Engineer: The target is a 3-hydroxylacyl-ACP dehydratase from the Telluria group.

Target sequence: MAMHDAAPYLPHGGAMRLIDRVADDGSAYATIRADNPFLLPAGLPAWVGLEYMAQGVAAAHNLRARRAGASRPGVITSFKALRCQREWLDPALGLTVSSELLHADGGHAVSACRLWQGGQEVASVTLYTKEHDAGGQA

Starting minibinder: MDFRVRLVRRDNTNYAVIANEEGNQLAHPLYVDEDGEPPDVSYDGGEAERVDEDEVDLDALLARQRR

Folding the sequences together gives this model.
Amino acid sequence: MAMHDAAPYLPHGGAMRLIDRVADDGSAYATIRADNPFLLPAGLPAWVGLEYMAQGVAAAHNLRARRAGASRPGVITSFKALRCQREWLDPALGLTVSSELLHADGGHAVSACRLWQGGQEVASVTLYTKEHDAGGQA
Amino acid sequence: MDFRVRLVRRDNTNYAVIANEEGNQLAHPLYVDEDGEPPDVSYDGGEAERVDEDEVDLDALLARQRR
Repeated sequence: MAMHDAAPYLPHGGAMRLIDRVADDGSAYATIRADNPFLLPAGLPAWVGLEYMAQGVAAAHNLRARRAGASRPGVITSFKALRCQREWLDPALGLTVSSELLHADGGHAVSACRLWQGGQEVASVTLYTKEHDAGGQA
Repeated sequence: MDFRVRLVRRDNTNYAVIANEEGNQLAHPLYVDEDGEPPDVSYDGGEAERVDEDEVDLDALLARQRR
């Protein structure tokens, strides 16, 4: 399973790019860096997992489409069933995003996303996304 | 931990504003057409409540996030 730097596949920069690597199978990986803009004295709130999962899906999609350097990634149109199985994420452990494509048609997609830490699922969400140029040349 | 998701519309963009009781917040943009229905957003606490733009300081949130 080949691993790729996620930066070419995401428009986010600096501390706001939360995902470090993306694999050919669509999995994404992150460390929780000290400059994470959502860190609090008590730790990283688990609901920030939504942003990790959103970036992971975007990076995986762009890798599959071979769109490195894209300036306009897809957009989220909605999300459902955001769940956090715990209150805080442990900053000392890495994060993994996995996703399963449930539906894709005409530049729209629905993905079941899960966030993992230490082998345990810590958050999940169903993401509804749309490509910026629906039906374009991906 | 309890968190709330509220939906706020500014112009043609909706934002899911996710916050806890301690005041930390994240604003995540959701795309809809100008005349489209607001996005359907849900989480463990139920469906997101729609609030007026003046209940959330979007400019401060977005500037802090440096999108």

Analyst: All structures and binding outcomes here are computed, not measured.

Engineer: What does p.Phe3Leu/p.Ile18Leu/p.Pro29Ser do to the binder?

Analyst: The predicted effect is neutral, so the start remains the running best. All these swaps sit in strands. Leu3 keeps target Trp47 but loses Leu82 and Cys84, while Leu18 adds target Leu50, perhaps compensating. Position 29 had little contact to lose. Binder Asp44's salt bridge to target Arg83 also disappears.

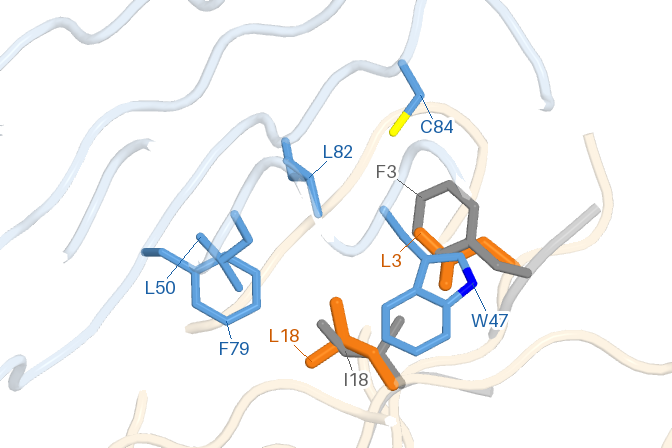
The p.Phe3Leu/p.Ile18Leu swaps near target Trp47, Leu50 and Leu82, with old side chains gray, new ones orange and target residues blue. Throughout, dashed lines are the polar contacts of just the one model drawn; only those that persist from model to model count as bonds in the text.

Engineer: And p.Ala16Met/p.Asp44Asn?

Analyst: The predicted effect is negative, with no reliable pose. Ala16, in the second strand, lay against target Phe79, where methionine may not fit. Asparagine removes the charge that paired loop residue Asp44 with target Arg83. Either could be responsible.

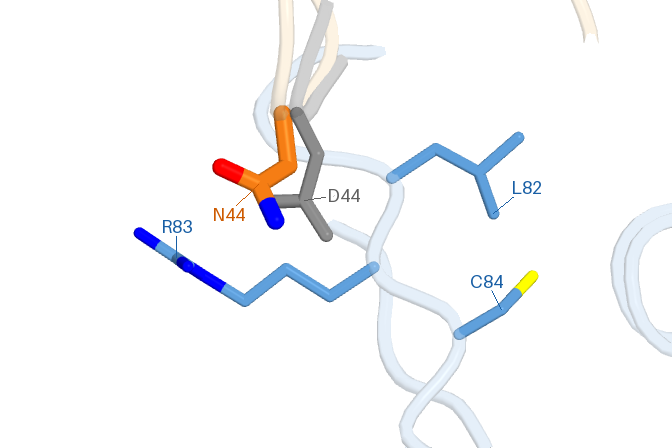
The p.Asp44Asn swap, overlaid on the earlier pose, beside target Leu82 and Arg83.

Engineer: What about p.Met1Ile/p.Tyr31Trp?

Analyst: Predicted binding is essentially unchanged. The binder's first residue lets go of target Glu87. In the loop after the third strand, Trp31 loses target Lys130 but keeps Val75 and the backbone hydrogen bond to Ile76, so another aromatic seems tolerable.

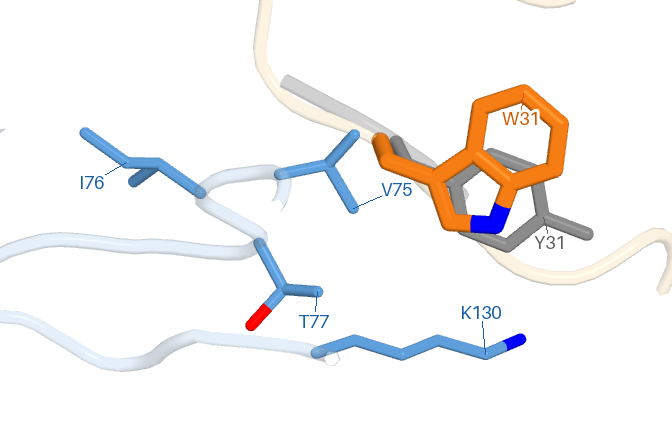
The p.Tyr31Trp swap near target Val75, Ile76 and Lys130.

Engineer: How does p.Met1Ser/p.Ala16Arg fare?

Analyst: It has a negative predicted effect, and the binder cannot be placed confidently. Met1's contact with target Glu87 looked dispensable in the previous trial, so suspicion falls on putting a long, charged arginine against target Phe79.

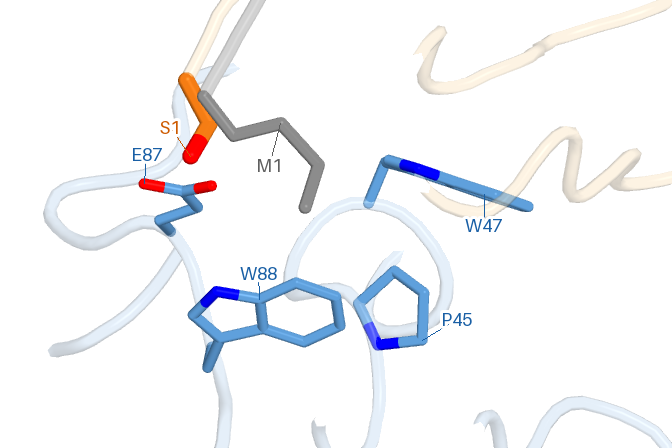
The p.Met1Ser swap, overlaid on the earlier pose, near target Glu87 and Trp88.

Engineer: What happens with p.Leu26His/p.Leu30Arg?

Analyst: Again the predicted effect is negative and the pose uncertain. In the third strand, Leu26 covered target Phe38 and Trp47, and Leu30 met target Ile76 and Thr77. Polar replacements probably suit these largely hydrophobic surfaces poorly.

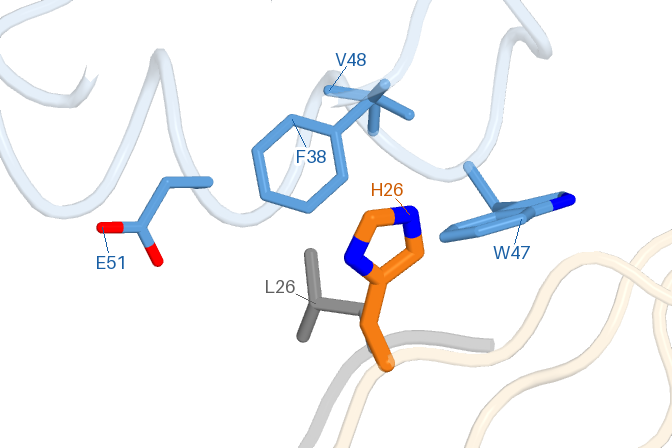
The p.Leu26His swap, overlaid on the earlier pose, beside target Phe38 and Trp47.

Engineer: And p.Asp40Lys/p.Gln65Ile?

Analyst: The predicted effect is neutral. Loop residue Lys40 gives up the salt bridge to target Lys80 but keeps its backbone hydrogen bond to Ser78. On the helix, Ile65 touches target Met16 as well as Phe38. The bridge may be dispensable, or the new packing may offset its loss.

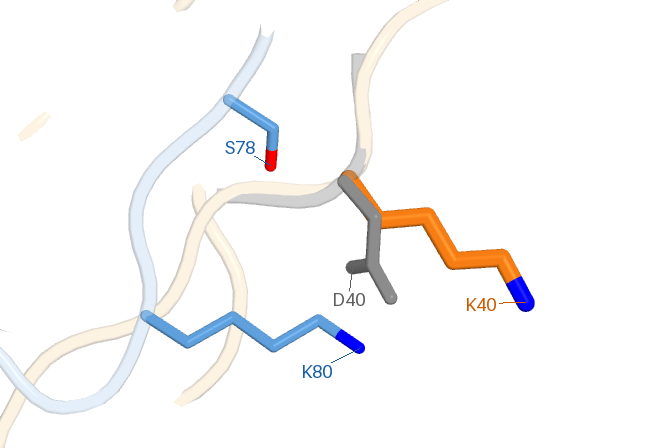
The p.Asp40Lys swap beside target Ser78 and Lys80.

Engineer: What comes of p.Tyr31Phe/p.Ser42Gln/p.Tyr43Leu?

Analyst: A negative predicted effect, without a dependable pose. Tyr31 loses its hydroxyl, and Tyr43 the ring that rested on target Leu82. Ser42 was hydrogen-bonded to the target backbone at Phe79, Ala81 and Leu82, and longer glutamine might disturb that close pairing. These loop swaps cannot be separated.

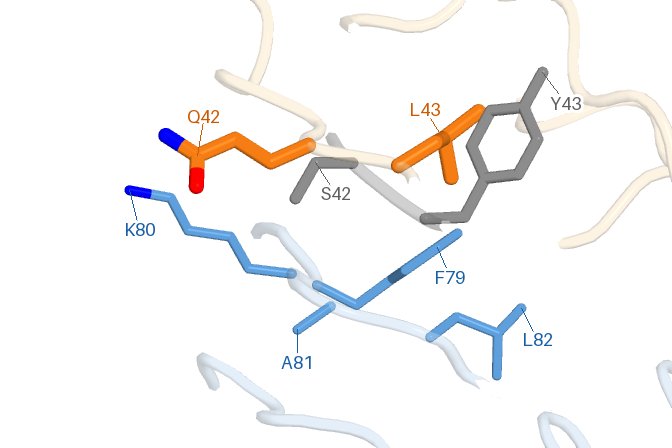
The p.Ser42Gln/p.Tyr43Leu swaps, overlaid on the earlier pose, along target Phe79 to Leu82.

Engineer: How about p.Pro29Val/p.Val41Ala/p.Asp44Leu?

Analyst: This trial's predicted effect is also negative, and no convincing complex emerges. Pro29 only grazed target Ile76. More plausible causes are shrinking loop residue Val41, which rested on target Phe79, and removing the charge facing target Arg83.

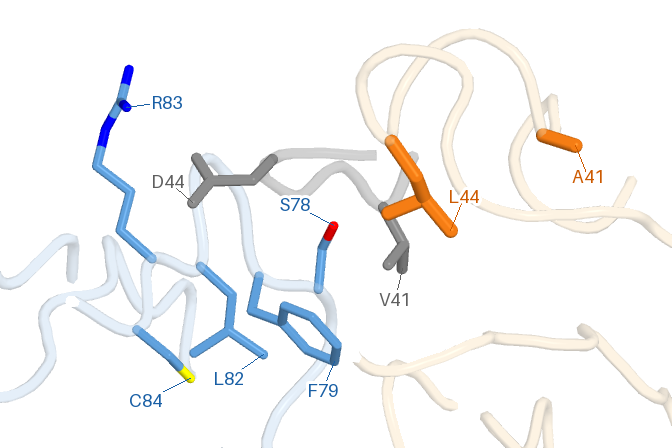
The p.Val41Ala/p.Asp44Leu swaps, overlaid on the earlier pose, near target Phe79 and Arg83.

Engineer: What does p.Asn20Asp/p.Leu26Met do?

Analyst: The predicted effect is positive, and this becomes the running best. In the second strand, Asn20 only brushed target Trp47, whereas Asp20 packs against it and forms a hydrogen bond, as suits a carboxylate near an indole NH. Met26 keeps target Phe38 and Trp47 and adds Glu51.

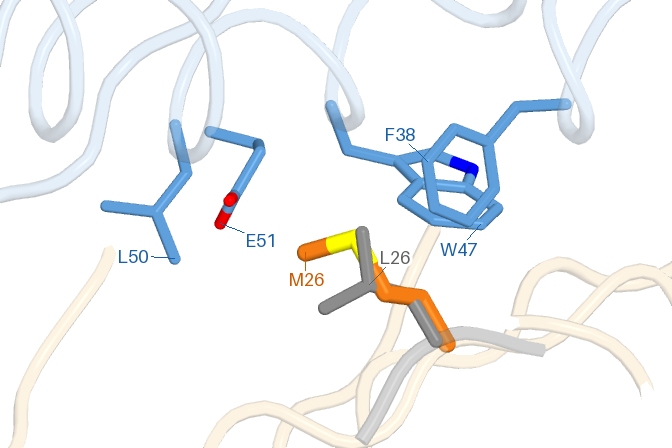
The p.Leu26Met swap among target Phe38, Trp47 and Glu51.

Engineer: From that design, what about p.Met26Leu/p.Asp33His?

Analyst: The predicted effect is neutral, so neither is kept. Leucine reaches the same target residues as methionine, which hints that Asp20 drove the earlier gain. Loop residue 33 trades a salt bridge with target Lys130 for packing on Thr77 and His108.

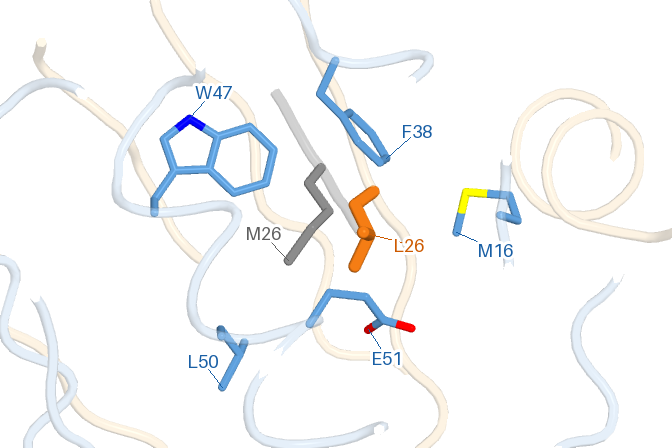
The p.Met26Leu swap among target Phe38, Trp47 and Glu51.

Engineer: And p.Phe3Tyr/p.Asp33Gln/p.Ser42Trp?

Analyst: That gives a negative predicted effect. Tyr3 loses target Leu82, and Gln33 cannot keep the Lys130 salt bridge. Trp42 rests on target Lys80 but loses the backbone bond to Phe79, and binder Asp44's bridge to target Arg83 also goes. Bulk at 42 may distort the loop.

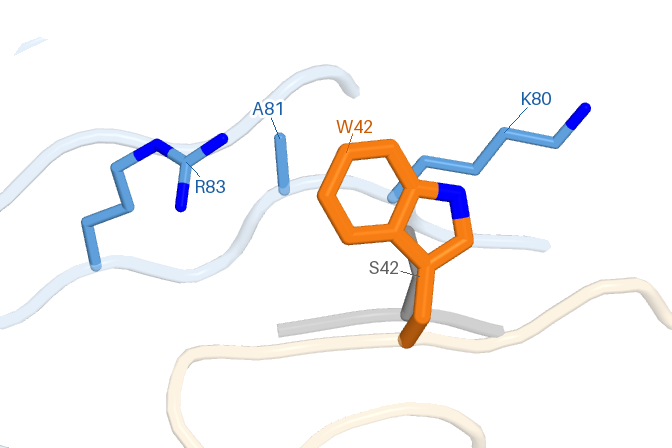
The p.Ser42Trp swap near target Lys80, Ala81 and Arg83.

Engineer: What about p.Asp20Asn/p.Asp40Leu?

Analyst: The predicted effect is negative. Asn20 loses the hydrogen bond to target Trp47 and only skims the surface, while Leu40 preserves the backbone bond to target Ser78. That points again to Asp20, though it is not isolated.

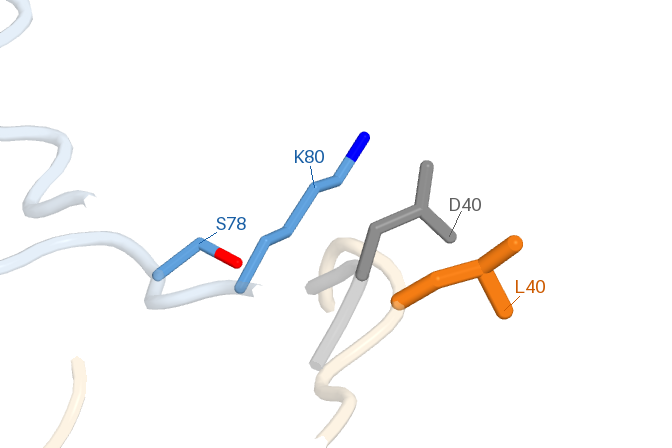
The p.Asp40Leu swap beside target Ser78 and Lys80.

Engineer: How does p.Glu22Lys/p.Tyr43Trp/p.Gln65His compare?

Analyst: Its predicted effect is negligible. Loop position 22 scarcely reaches target Trp88 with either charge, Trp43 still rests on target Leu82, and His65 adds target Met16 to Phe38. These positions appear to allow some variety.

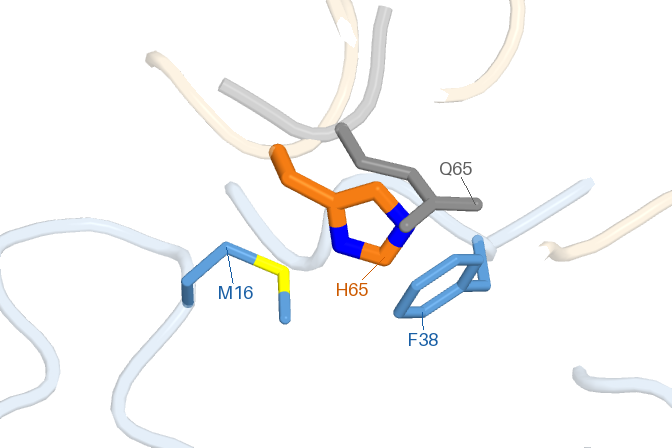
The p.Gln65His swap beside target Met16 and Phe38.

Engineer: And p.Met1Val/p.Leu30Thr/p.Tyr31Trp?

Analyst: Here the predicted effect is negative. Val1 abandons target Pro45, Glu87 and Trp88, shorter Thr30 hardly reaches target Thr77, and Trp31 loses target Val75. Binder Asp20's hydrogen bond to target Trp47 also vanishes. Similar swaps at 1 and 31 were tolerated earlier, making Thr30 a suspect.

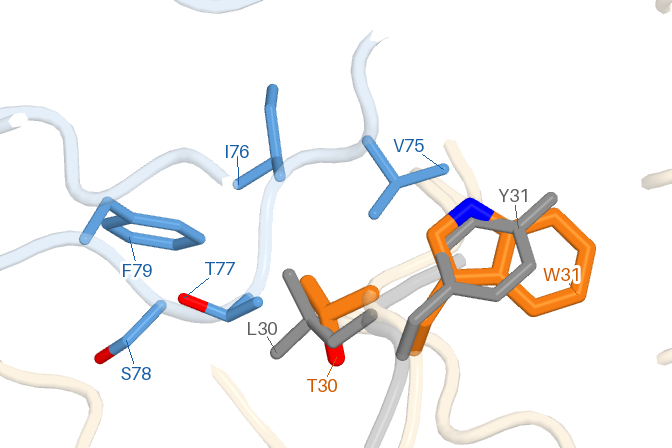
The p.Leu30Thr/p.Tyr31Trp swaps along target Val75 to Phe79.

Engineer: What does p.Phe3Tyr/p.Asp33Asn/p.Asp44Tyr bring?

Analyst: A negative predicted effect. Tyr3 retains phenylalanine's contacts this time, but the salt bridges from 33 to target Lys130 and from 44 to target Arg83 both go. Each has been lost before without net harm, so their combined loss may be what matters.

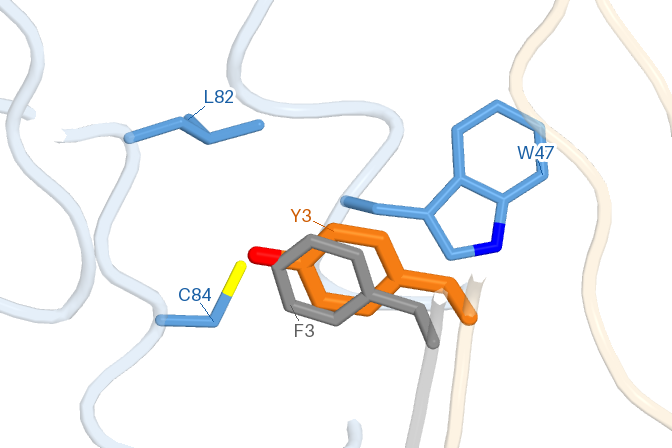
The p.Phe3Tyr swap beside target Trp47, Leu82 and Cys84.

Engineer: And p.His28Arg/p.Glu34Asp/p.Ser42Thr?

Analyst: The predicted effect is strongly positive, and all are kept. In the third strand, Arg28 replaces histidine's hydrogen bond to target Glu51 with a salt bridge and also bonds to the backbone of target Ala138. Loop residue Asp34, whose predecessor had no lasting contact, takes over target Lys130 from binder Asp33. Thr42 preserves serine's hydrogen bonds, and binder Leu30 now reaches target Ser78 and Phe79. Better charge pairing is a plausible explanation, but no single swap can be credited.

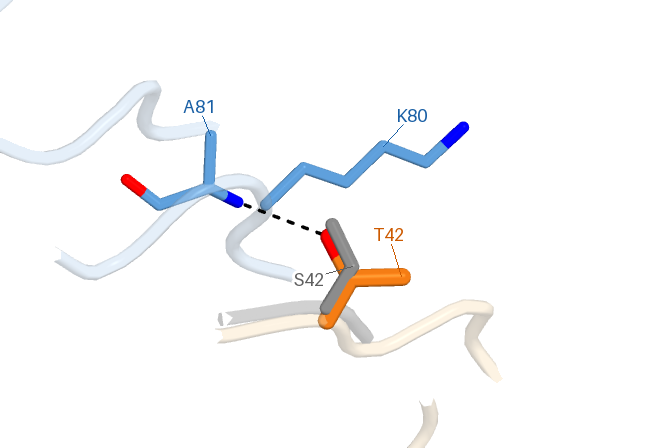
The p.Ser42Thr swap beside target Lys80 and Ala81.

Engineer: Which design is best overall?

Analyst: The one carrying p.Asn20Asp/p.Leu26Met/p.His28Arg/p.Glu34Asp/p.Ser42Thr. Its modelled interface is confident, and its predicted binding is far better than the start's.

Final sequence: MDFRVRLVRRDNTNYAVIADEEGNQMARPLYVDDDGEPPDVTYDGGEAERVDEDEVDLDALLARQRR

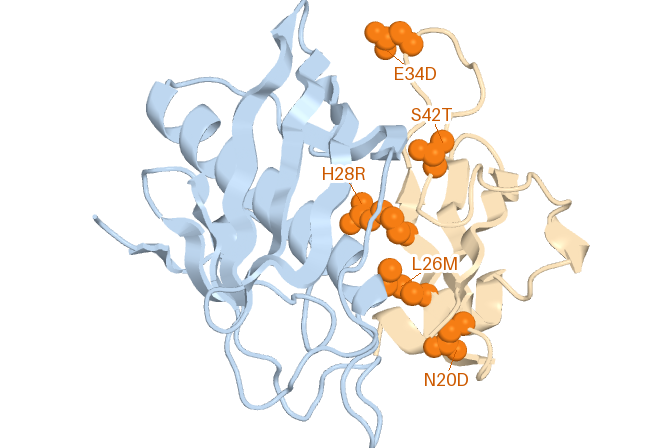
The final complex, with the target pale blue, the binder pale orange and side chains that differ from the start as orange spheres.

Engineer: So what does this target want from a binder?

Analyst: The predictions favor hydrophobic cover around target Trp47 and Phe38, from binder positions 3, 18 and 26, with Asp20 hydrogen-bonding to the tryptophan. Along the target's stretch from Val75 to Leu82, they favor backbone bonds from binder positions 31, 40, 42 and 44, a small hydroxyl-bearing residue at 42, aromatics at 31 and 43, and packing from Ala16, Leu30 and Val41 against target Phe79. Complementary charges complete the interface: binder Arg28 for target Glu51, Asp34 for Lys130 and Asp44 for Arg83.

They argue against long side chains at 16, bulk at 42, polar residues at 26 or 30, and removing the acid at 20 or 44. Every trial combined swaps, so each of these preferences is an inference.